The target is a bacterial DUF2958 domain-containing protein.

Target sequence: MQLLTKEIEKKLPKLHSQEEVSNPKIIVKFFHPLSSWTWFVVEGGIDPDGDWLFFGLVDGFEKELGYFSLKELKEIRVRGIGIERDKFFGYDHRLEEFN

Starting nanobody, numbered sequentially along the chain: QVQLVESGGGLVQAGGSLRLSCAVSGRTYYTNYVGWFRQAPGKEREFVATIRARGGRTLYADSVKGRFTISRDTAKNMVFLQMNSLKIEDTALYYCAVLVFALGVRPEDYEYYNYWGQGTQVTVSS

Backbone model:
Amino acid sequence: MQLLTKEIEKKLPKLHSQEEVSNPKIIVKFFHPLSSWTWFVVEGGIDPDGDWLFFGLVDGFEKELGYFSLKELKEIRVRGIGIERDKFFGYDHRLEEFN
Amino acid sequence: QVQLVESGGGLVQAGGSLRLSCAVSGRTYYTNYVGWFRQAPGKEREFVATIRARGGRTLYADSVKGRFTISRDTAKNMVFLQMNSLKIEDTALYYCAVLVFALGVRPEDYEYYNYWGQGTQVTVSS
Repeated sequence: MQLLTKEIEKKLPKLHSQEEVSNPKIIVKFFHPLSSWTWFVVEGGIDPDGDWLFFGLVDGFEKELGYFSLKELKEIRVRGIGIERDKFFGYDHRLEEFN
Repeated sequence: QVQLVESGGGLVQAGGSLRLSCAVSGRTYYTNYVGWFRQAPGKEREFVATIRARGGRTLYADSVKGRFTISRDTAKNMVFLQMNSLKIEDTALYYCAVLVFALGVRPEDYEYYNYWGQGTQVTVSS
């Protein structure tokens, strides 16, 4: 499954642009279908190494705000199953709904 | 790819203070936490304090809360540990460490930190 589409790329605010926003808009949700792990992305951009770097909320062992990369997400496998994009999540959610 | 250099350790009397420094360099854009851990002889590496790179949220071990303060200089990529009211049981080798991956984990768990310094010795005498 393609995680980062051109539509999502166009909607992503630049890295650091939401630092002063207390309840930023979630642009995309990634999840693992065999676990409860979820990534809610609020910002993104290309890092100096040419990879996409995201900032958002990660709901794993803990709920943590932080950076993660597209390459990191693509490398996650549990029983051979990778990370998926929630195609039905939409664009009308904000970070505090899930924090 | 991330290098860490600790400094500021030494010998101090109980009740005294020390300030540890950690210079962080390399590919730091992925850094989520910079933390301090310590290890006394014959003991497992122990969480002391950590600071989130974005927003500066701090977390402390109960044993140091109120006595130690973690802080950062973002312009210089430096992290500091101010240690006040030092006790004999604070004697240890103090490590700076960086968590760059494994989001959604407990940042007090040393096993999730990807890069480590060589440590600086703190010795508290009576």

Every structure, gain, loss and tie described here is computed rather than measured.

Round 1 makes T31→S + R54→S in the binder. T31 in CDR1 grazes target Y67, while R54 in CDR2 lies against target E19, F55 and Y67 and forms a salt bridge with E43. Provided both mutations are present, the binder's hold is predicted to loosen. No reliable pose emerges. Losing arginine's charge and reach is a plausible cause, though the mutations are not separated.

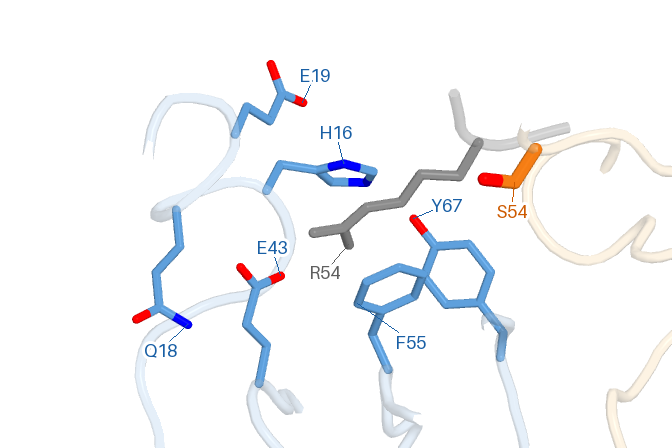
R54→S near target E19, E43, F55 and Y67, with the old side chain gray, the new one orange and target residues blue. Throughout, dashed lines are the polar contacts of just the one model drawn; the discussion ignores those that don't recur across predictions.

Round 2 tries Y112→D in CDR3, where tyrosine brushes target F61. With aspartate in place, the binder roughly matches the baseline in predicted binding. D112 finds no lasting partner, binder G104 loses its backbone hydrogen bonds to target F61 and E62, and binder L103 gains target W39. These changes may offset each other, and the starting design remains the baseline.

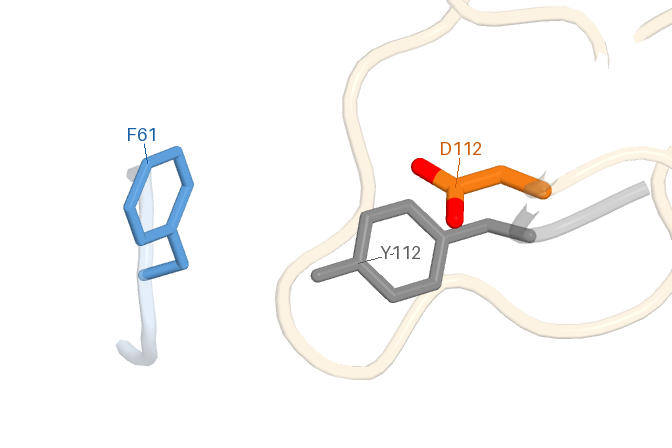
Y112→D beside target F61.

Round 3 combines R54→K + L103→S + P107→D. R54 pairs with target E43; in CDR3, L103 skims target W37 and V58, and P107 skims target E64. This variant is one to drop, with weaker predicted binding. It cannot be placed with confidence, so the cause is unclear, but keeping a positive charge at 54 does not protect this combination.

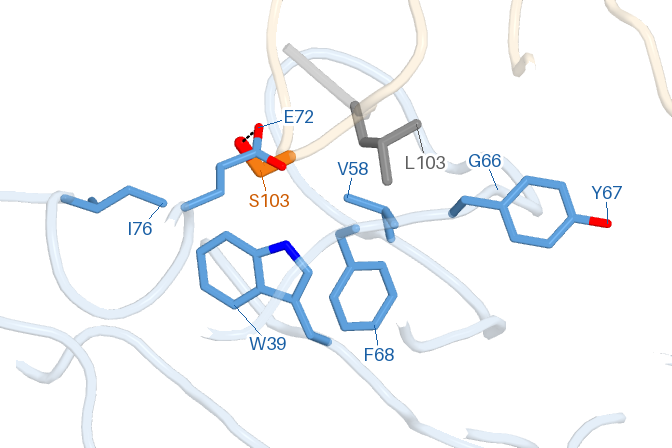
L103→S among target W39, V58, G66 and F68.

Round 4 tests R54→F + A102→I + L103→A, replacing the same arginine and leucine along with a CDR3 alanine that has no stable contact. The thing to know about this set is that it weakens the modelled interaction. No dependable pose results. Phenylalanine cannot form the salt bridge to target E43, which may contribute.

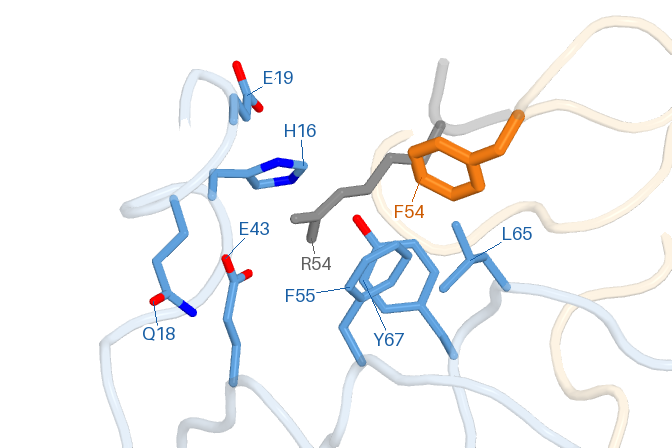
R54→F near target E19, E43, F55 and Y67.

Round 5 makes V105→L in CDR3, where valine lightly touches target W37, F61, E62 and E64. The variant behaves in prediction about like the baseline and is not kept. Leucine rests against target F61, but the extra nonpolar contact apparently adds little.

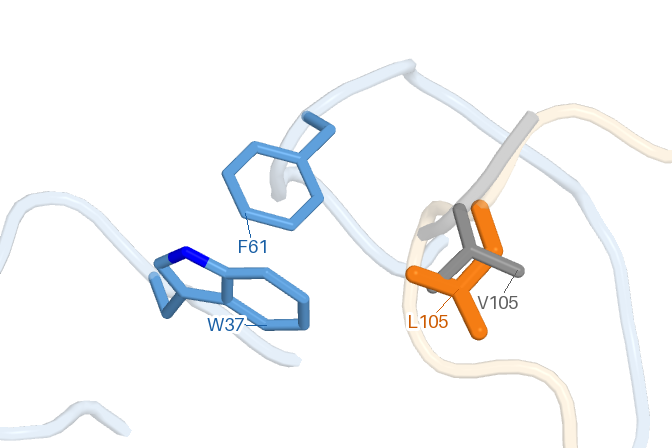
V105→L beside target W37 and F61.

Round 6 pairs F101→R + L103→A in CDR3. F101 sits against target E72, and L103 only grazes target W37 and V58. The predicted binding verdict: improved, and the pair enters the baseline. R101 forms a salt bridge with target D47 and contacts S69, while A103 settles against target V58 and G66. Binder R106 gains target F61, though binder E108 comes near the like charge of target E62. Better charge matching and a closer fit could both contribute.

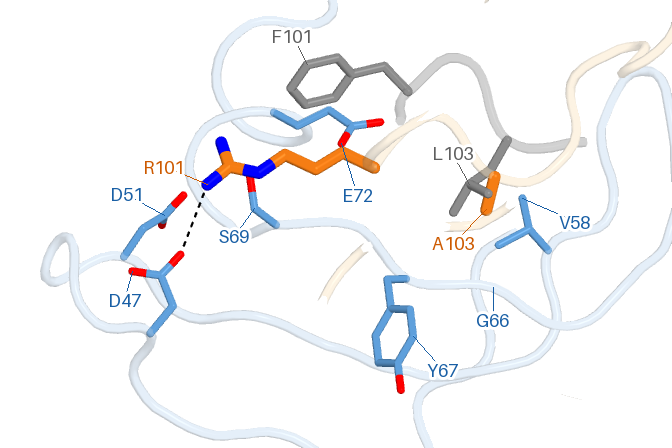
F101→R + L103→A with target D47, V58, G66, S69 and E72.

Round 7 tries R54→H alone. Here the arginine contacts target E19 and F55, hydrogen-bonds to Y67 and pairs with E43. Provided histidine is present, the hold is expected to loosen. H54 still touches all four residues, but the salt bridge becomes a hydrogen bond, and binder Y112 loses target F61. A shorter, mostly neutral side chain probably suits this acidic patch less well.

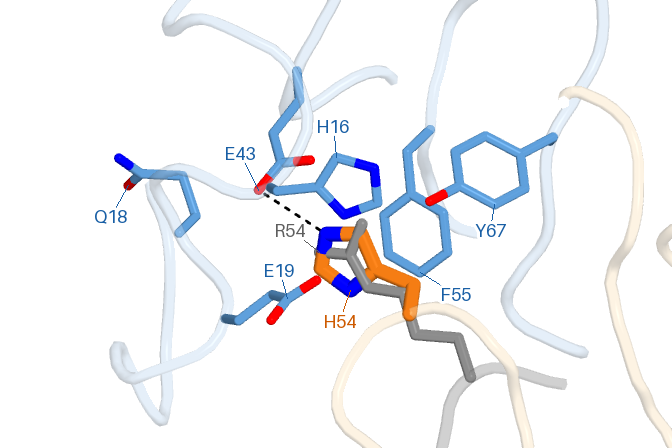
R54→H among target E19, E43, F55 and Y67.

Round 8 introduces R52→N + A102→I + G104→F. R52 in CDR2 brushes target E64 and L65, A102 brushes target Y67 and E72, and G104 makes backbone hydrogen bonds with target F61 and E62. With these in place, the binder is predicted to outperform the baseline, and it takes over that role.

The pose shifts. N52 hydrogen-bonds to the backbone of target L65, I102 lies against target V58, E64 and G66, and F104 meets target W37, I76 and V78. The backbones of I102 and A103 bond to target E72, although A103 leaves target V58 and G66 and binder N32 also leaves G66. Binder R54 gains target H16, and binder R57 gains target E62. Covering more hydrophobic surface is a likely benefit, but no single mutation can be credited.

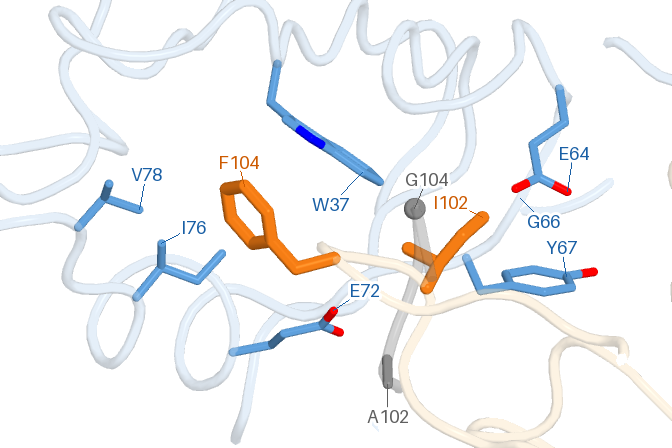
G104→F + A102→I near target W37, E64, G66, I76 and V78, with the old binder overlaid on the new pose.

Round 9 tests R54→N + A103→R. R54 now forms salt bridges with target E19 and E43 and contacts H16, F55 and Y67, while the A103 backbone bonds to target E72. This variant is a discard, predicted to bind far worse. It yields no trustworthy pose. Lost charge pairing and crowding at 103 are both possible causes.

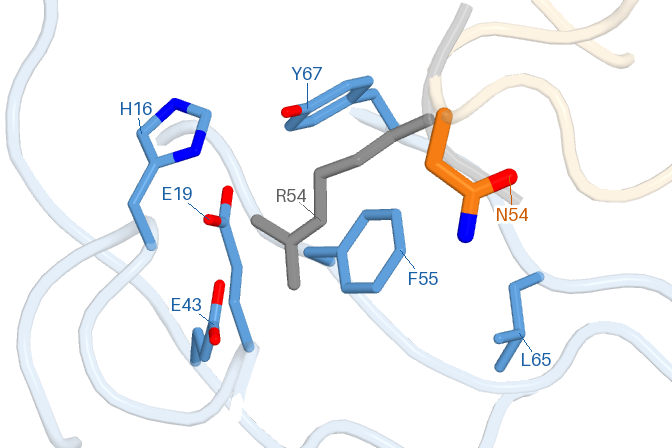
R54→N near target H16, E19, E43 and F55, with the variant overlaid on the earlier pose.

Round 10 makes R57→Y + I102→H. R57 in CDR2 touches target E62 and forms a salt bridge with E64; I102 covers target V58, E64 and G66. The thing to know about this pair is that it greatly weakens the predicted interaction. Y57 hydrogen-bonds to target E62 and touches E64, while H102 keeps target V58 and E72 and adds a backbone bond to W39. Binder A103 and F104 also gain contacts, seemingly too little to repay the lost salt bridge and nonpolar fit.

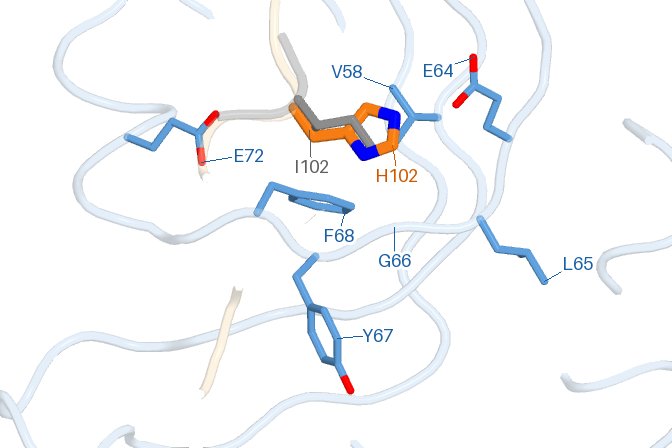
I102→H beside target V58, E64, G66 and E72.

Round 11 tries G55→D in CDR2, where glycine just reaches target L65. The variant behaves as a severely compromised binder in prediction. D55 rests against L65, but neighboring binder R54 loses target H16 and its salt bridge to E19. Despite new contacts elsewhere, the added acid may disturb the arginine, or the loop may need glycine's flexibility.

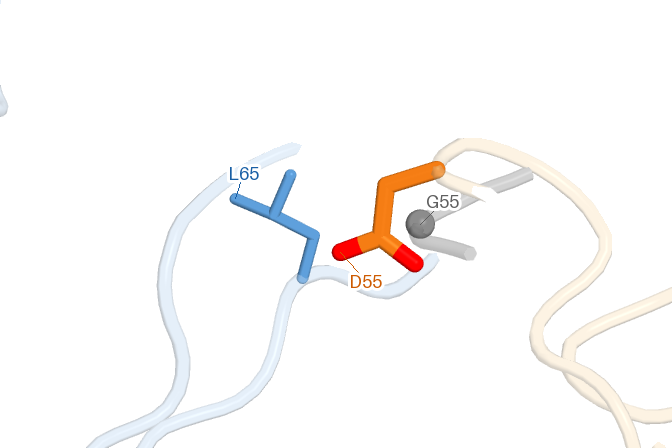
G55→D beside target L65.

Round 12 combines R57→T + R101→G + A103→L. R57 engages target E62 and E64, R101 now only skims target E72 and I76, and the A103 backbone bonds to target E72. The computed binding verdict: much worsened. L103 reaches target W39, but T57 and G101 hold no lasting contact. Removing two positive charges from a binder facing an acidic surface is a plausible cost.

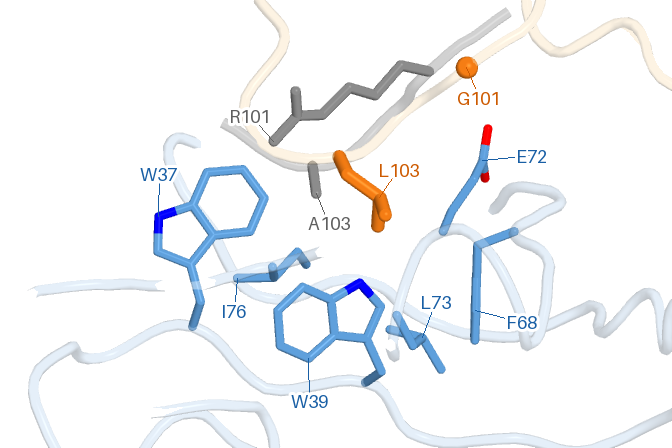
A103→L + R101→G near target W37, W39, E72 and I76.

Round 13 pairs Y29→V + N52→F. Y29 in CDR1 leans on target P48, and N52 bonds to the backbone of target L65. Provided both are present, the modelled hold loosens sharply. V29 merely grazes target D49, and F52 target E64. Binder R57 also loses target E62, and binder I102 loses target G66. Either the missing ring contact or the missing hydrogen bond could be responsible.

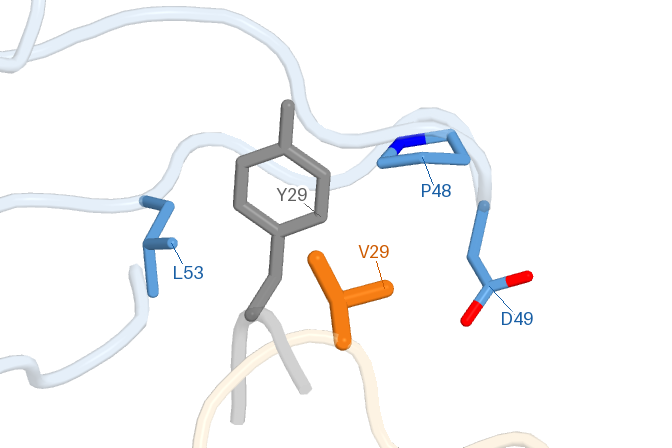
Y29→V near target P48, D49 and L53.

Round 14 makes Y30→H in CDR1, where tyrosine now lightly touches target D47 and S69. With histidine in place, the binder outperforms the baseline in predicted binding, and the mutation is carried forward. H30 nestles against target L53 and Y67, suggesting that the smaller ring fits this spot better.

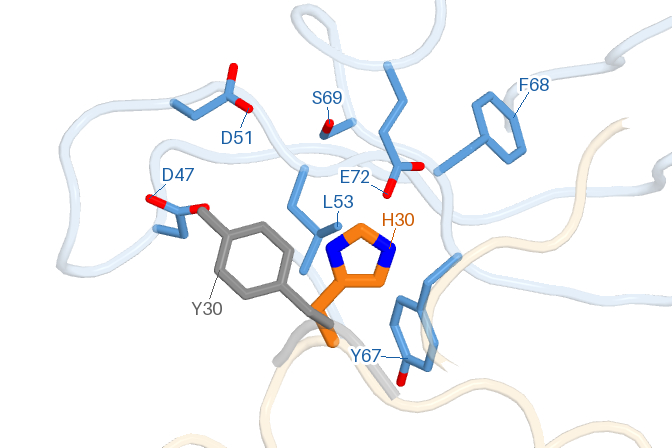
Y30→H among target D47, L53, Y67 and S69.

Round 15 tests Y29→I. The tyrosine lies along target D47 and P48 and hydrogen-bonds to D49. This variant is one to leave behind, expected to bind worse. I29 only brushes target D47 and L53. A branched aliphatic side chain probably lacks the reach and the hydroxyl that suit this acidic stretch.

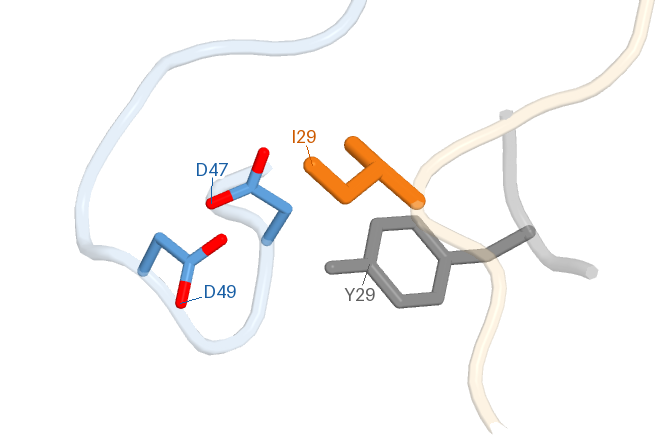
Y29→I near target D47 and D49, with the old binder overlaid on the new pose.

Round 16 combines Y33→F + F104→V. Y33 in CDR1 touches and hydrogen-bonds to target E64, while F104 covers target W37, I76 and V78. The thing to know here is that the computed interaction weakens greatly. No reliable pose is found. The pair removes both a hydrogen-bonding hydroxyl and hydrophobic bulk, and either loss may matter.

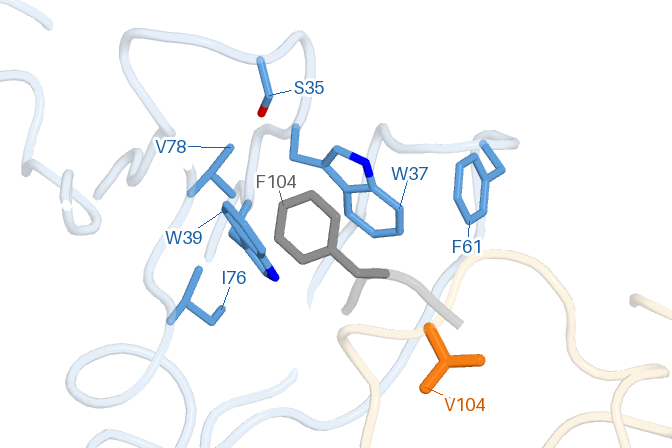
F104→V near target W37, I76 and V78, with the variant overlaid on the earlier pose.

Round 17 applies R54→H to the current baseline, whose arginine contacts target H16, F55 and Y67 and pairs with E19 and E43. The variant behaves as a far weaker binder in prediction. H54 touches target F55, L65 and Y67 but neither glutamate, and binder I102 loses target G66. The penalty may exceed that of round 7 because arginine now pairs with both acids.

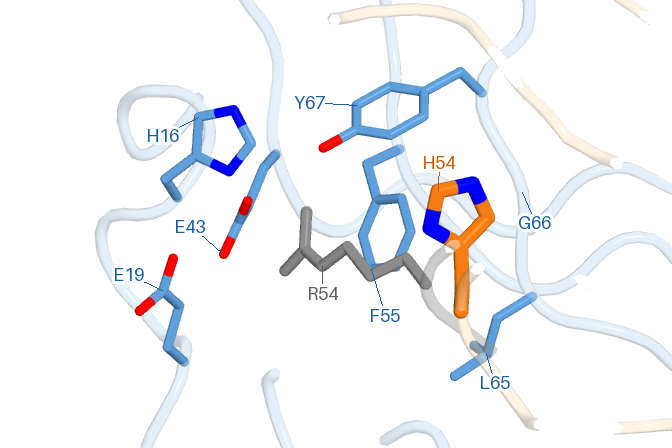
R54→H among target E19, E43, F55, L65 and Y67.

The best design carries Y30→H + R52→N + F101→R + A102→I + L103→A + G104→F. It is predicted to bind far better than the start, with a confidently modelled interface.

Final sequence: QVQLVESGGGLVQAGGSLRLSCAVSGRTYHTNYVGWFRQAPGKEREFVATINARGGRTLYADSVKGRFTISRDTAKNMVFLQMNSLKIEDTALYYCAVLVRIAFVRPEDYEYYNYWGQGTQVTVSS

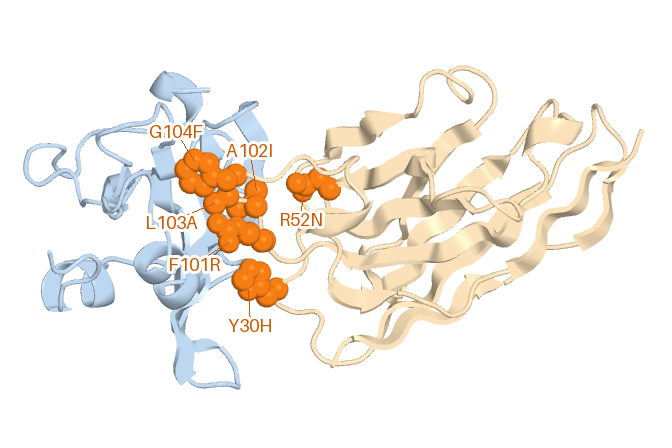
The whole final complex, with the target pale blue, the binder pale orange and side chains that differ from the start as orange spheres.

The predictions favor a binder that meets this target's acids with arginines and hydrogen-bond donors. The clearest case is binder R54, spanning target E19 and E43 beside F55 and Y67; every variant replacing it fares worse, though only histidine is tested alone. Binder R57 and Y33 engage target E64, and binder N52 bonds to the target backbone at L65, each supported only by combined mutations. In CDR1, the models prefer tyrosine at 29, along target D47 to D49, and histidine at 30, against target L53 and Y67.

In CDR3, they favor a combination of isoleucine at 102 over target V58, a small residue at 103, and phenylalanine at 104 against target W37, I76 and V78. Binder R27 and R106 contact target D49 and F61 respectively but are untested, while the mutations tried at 105 and 112 change little. The predictions argue against aspartate at 55, small aliphatic residues at 29, and combinations that remove the arginines facing the target's acids.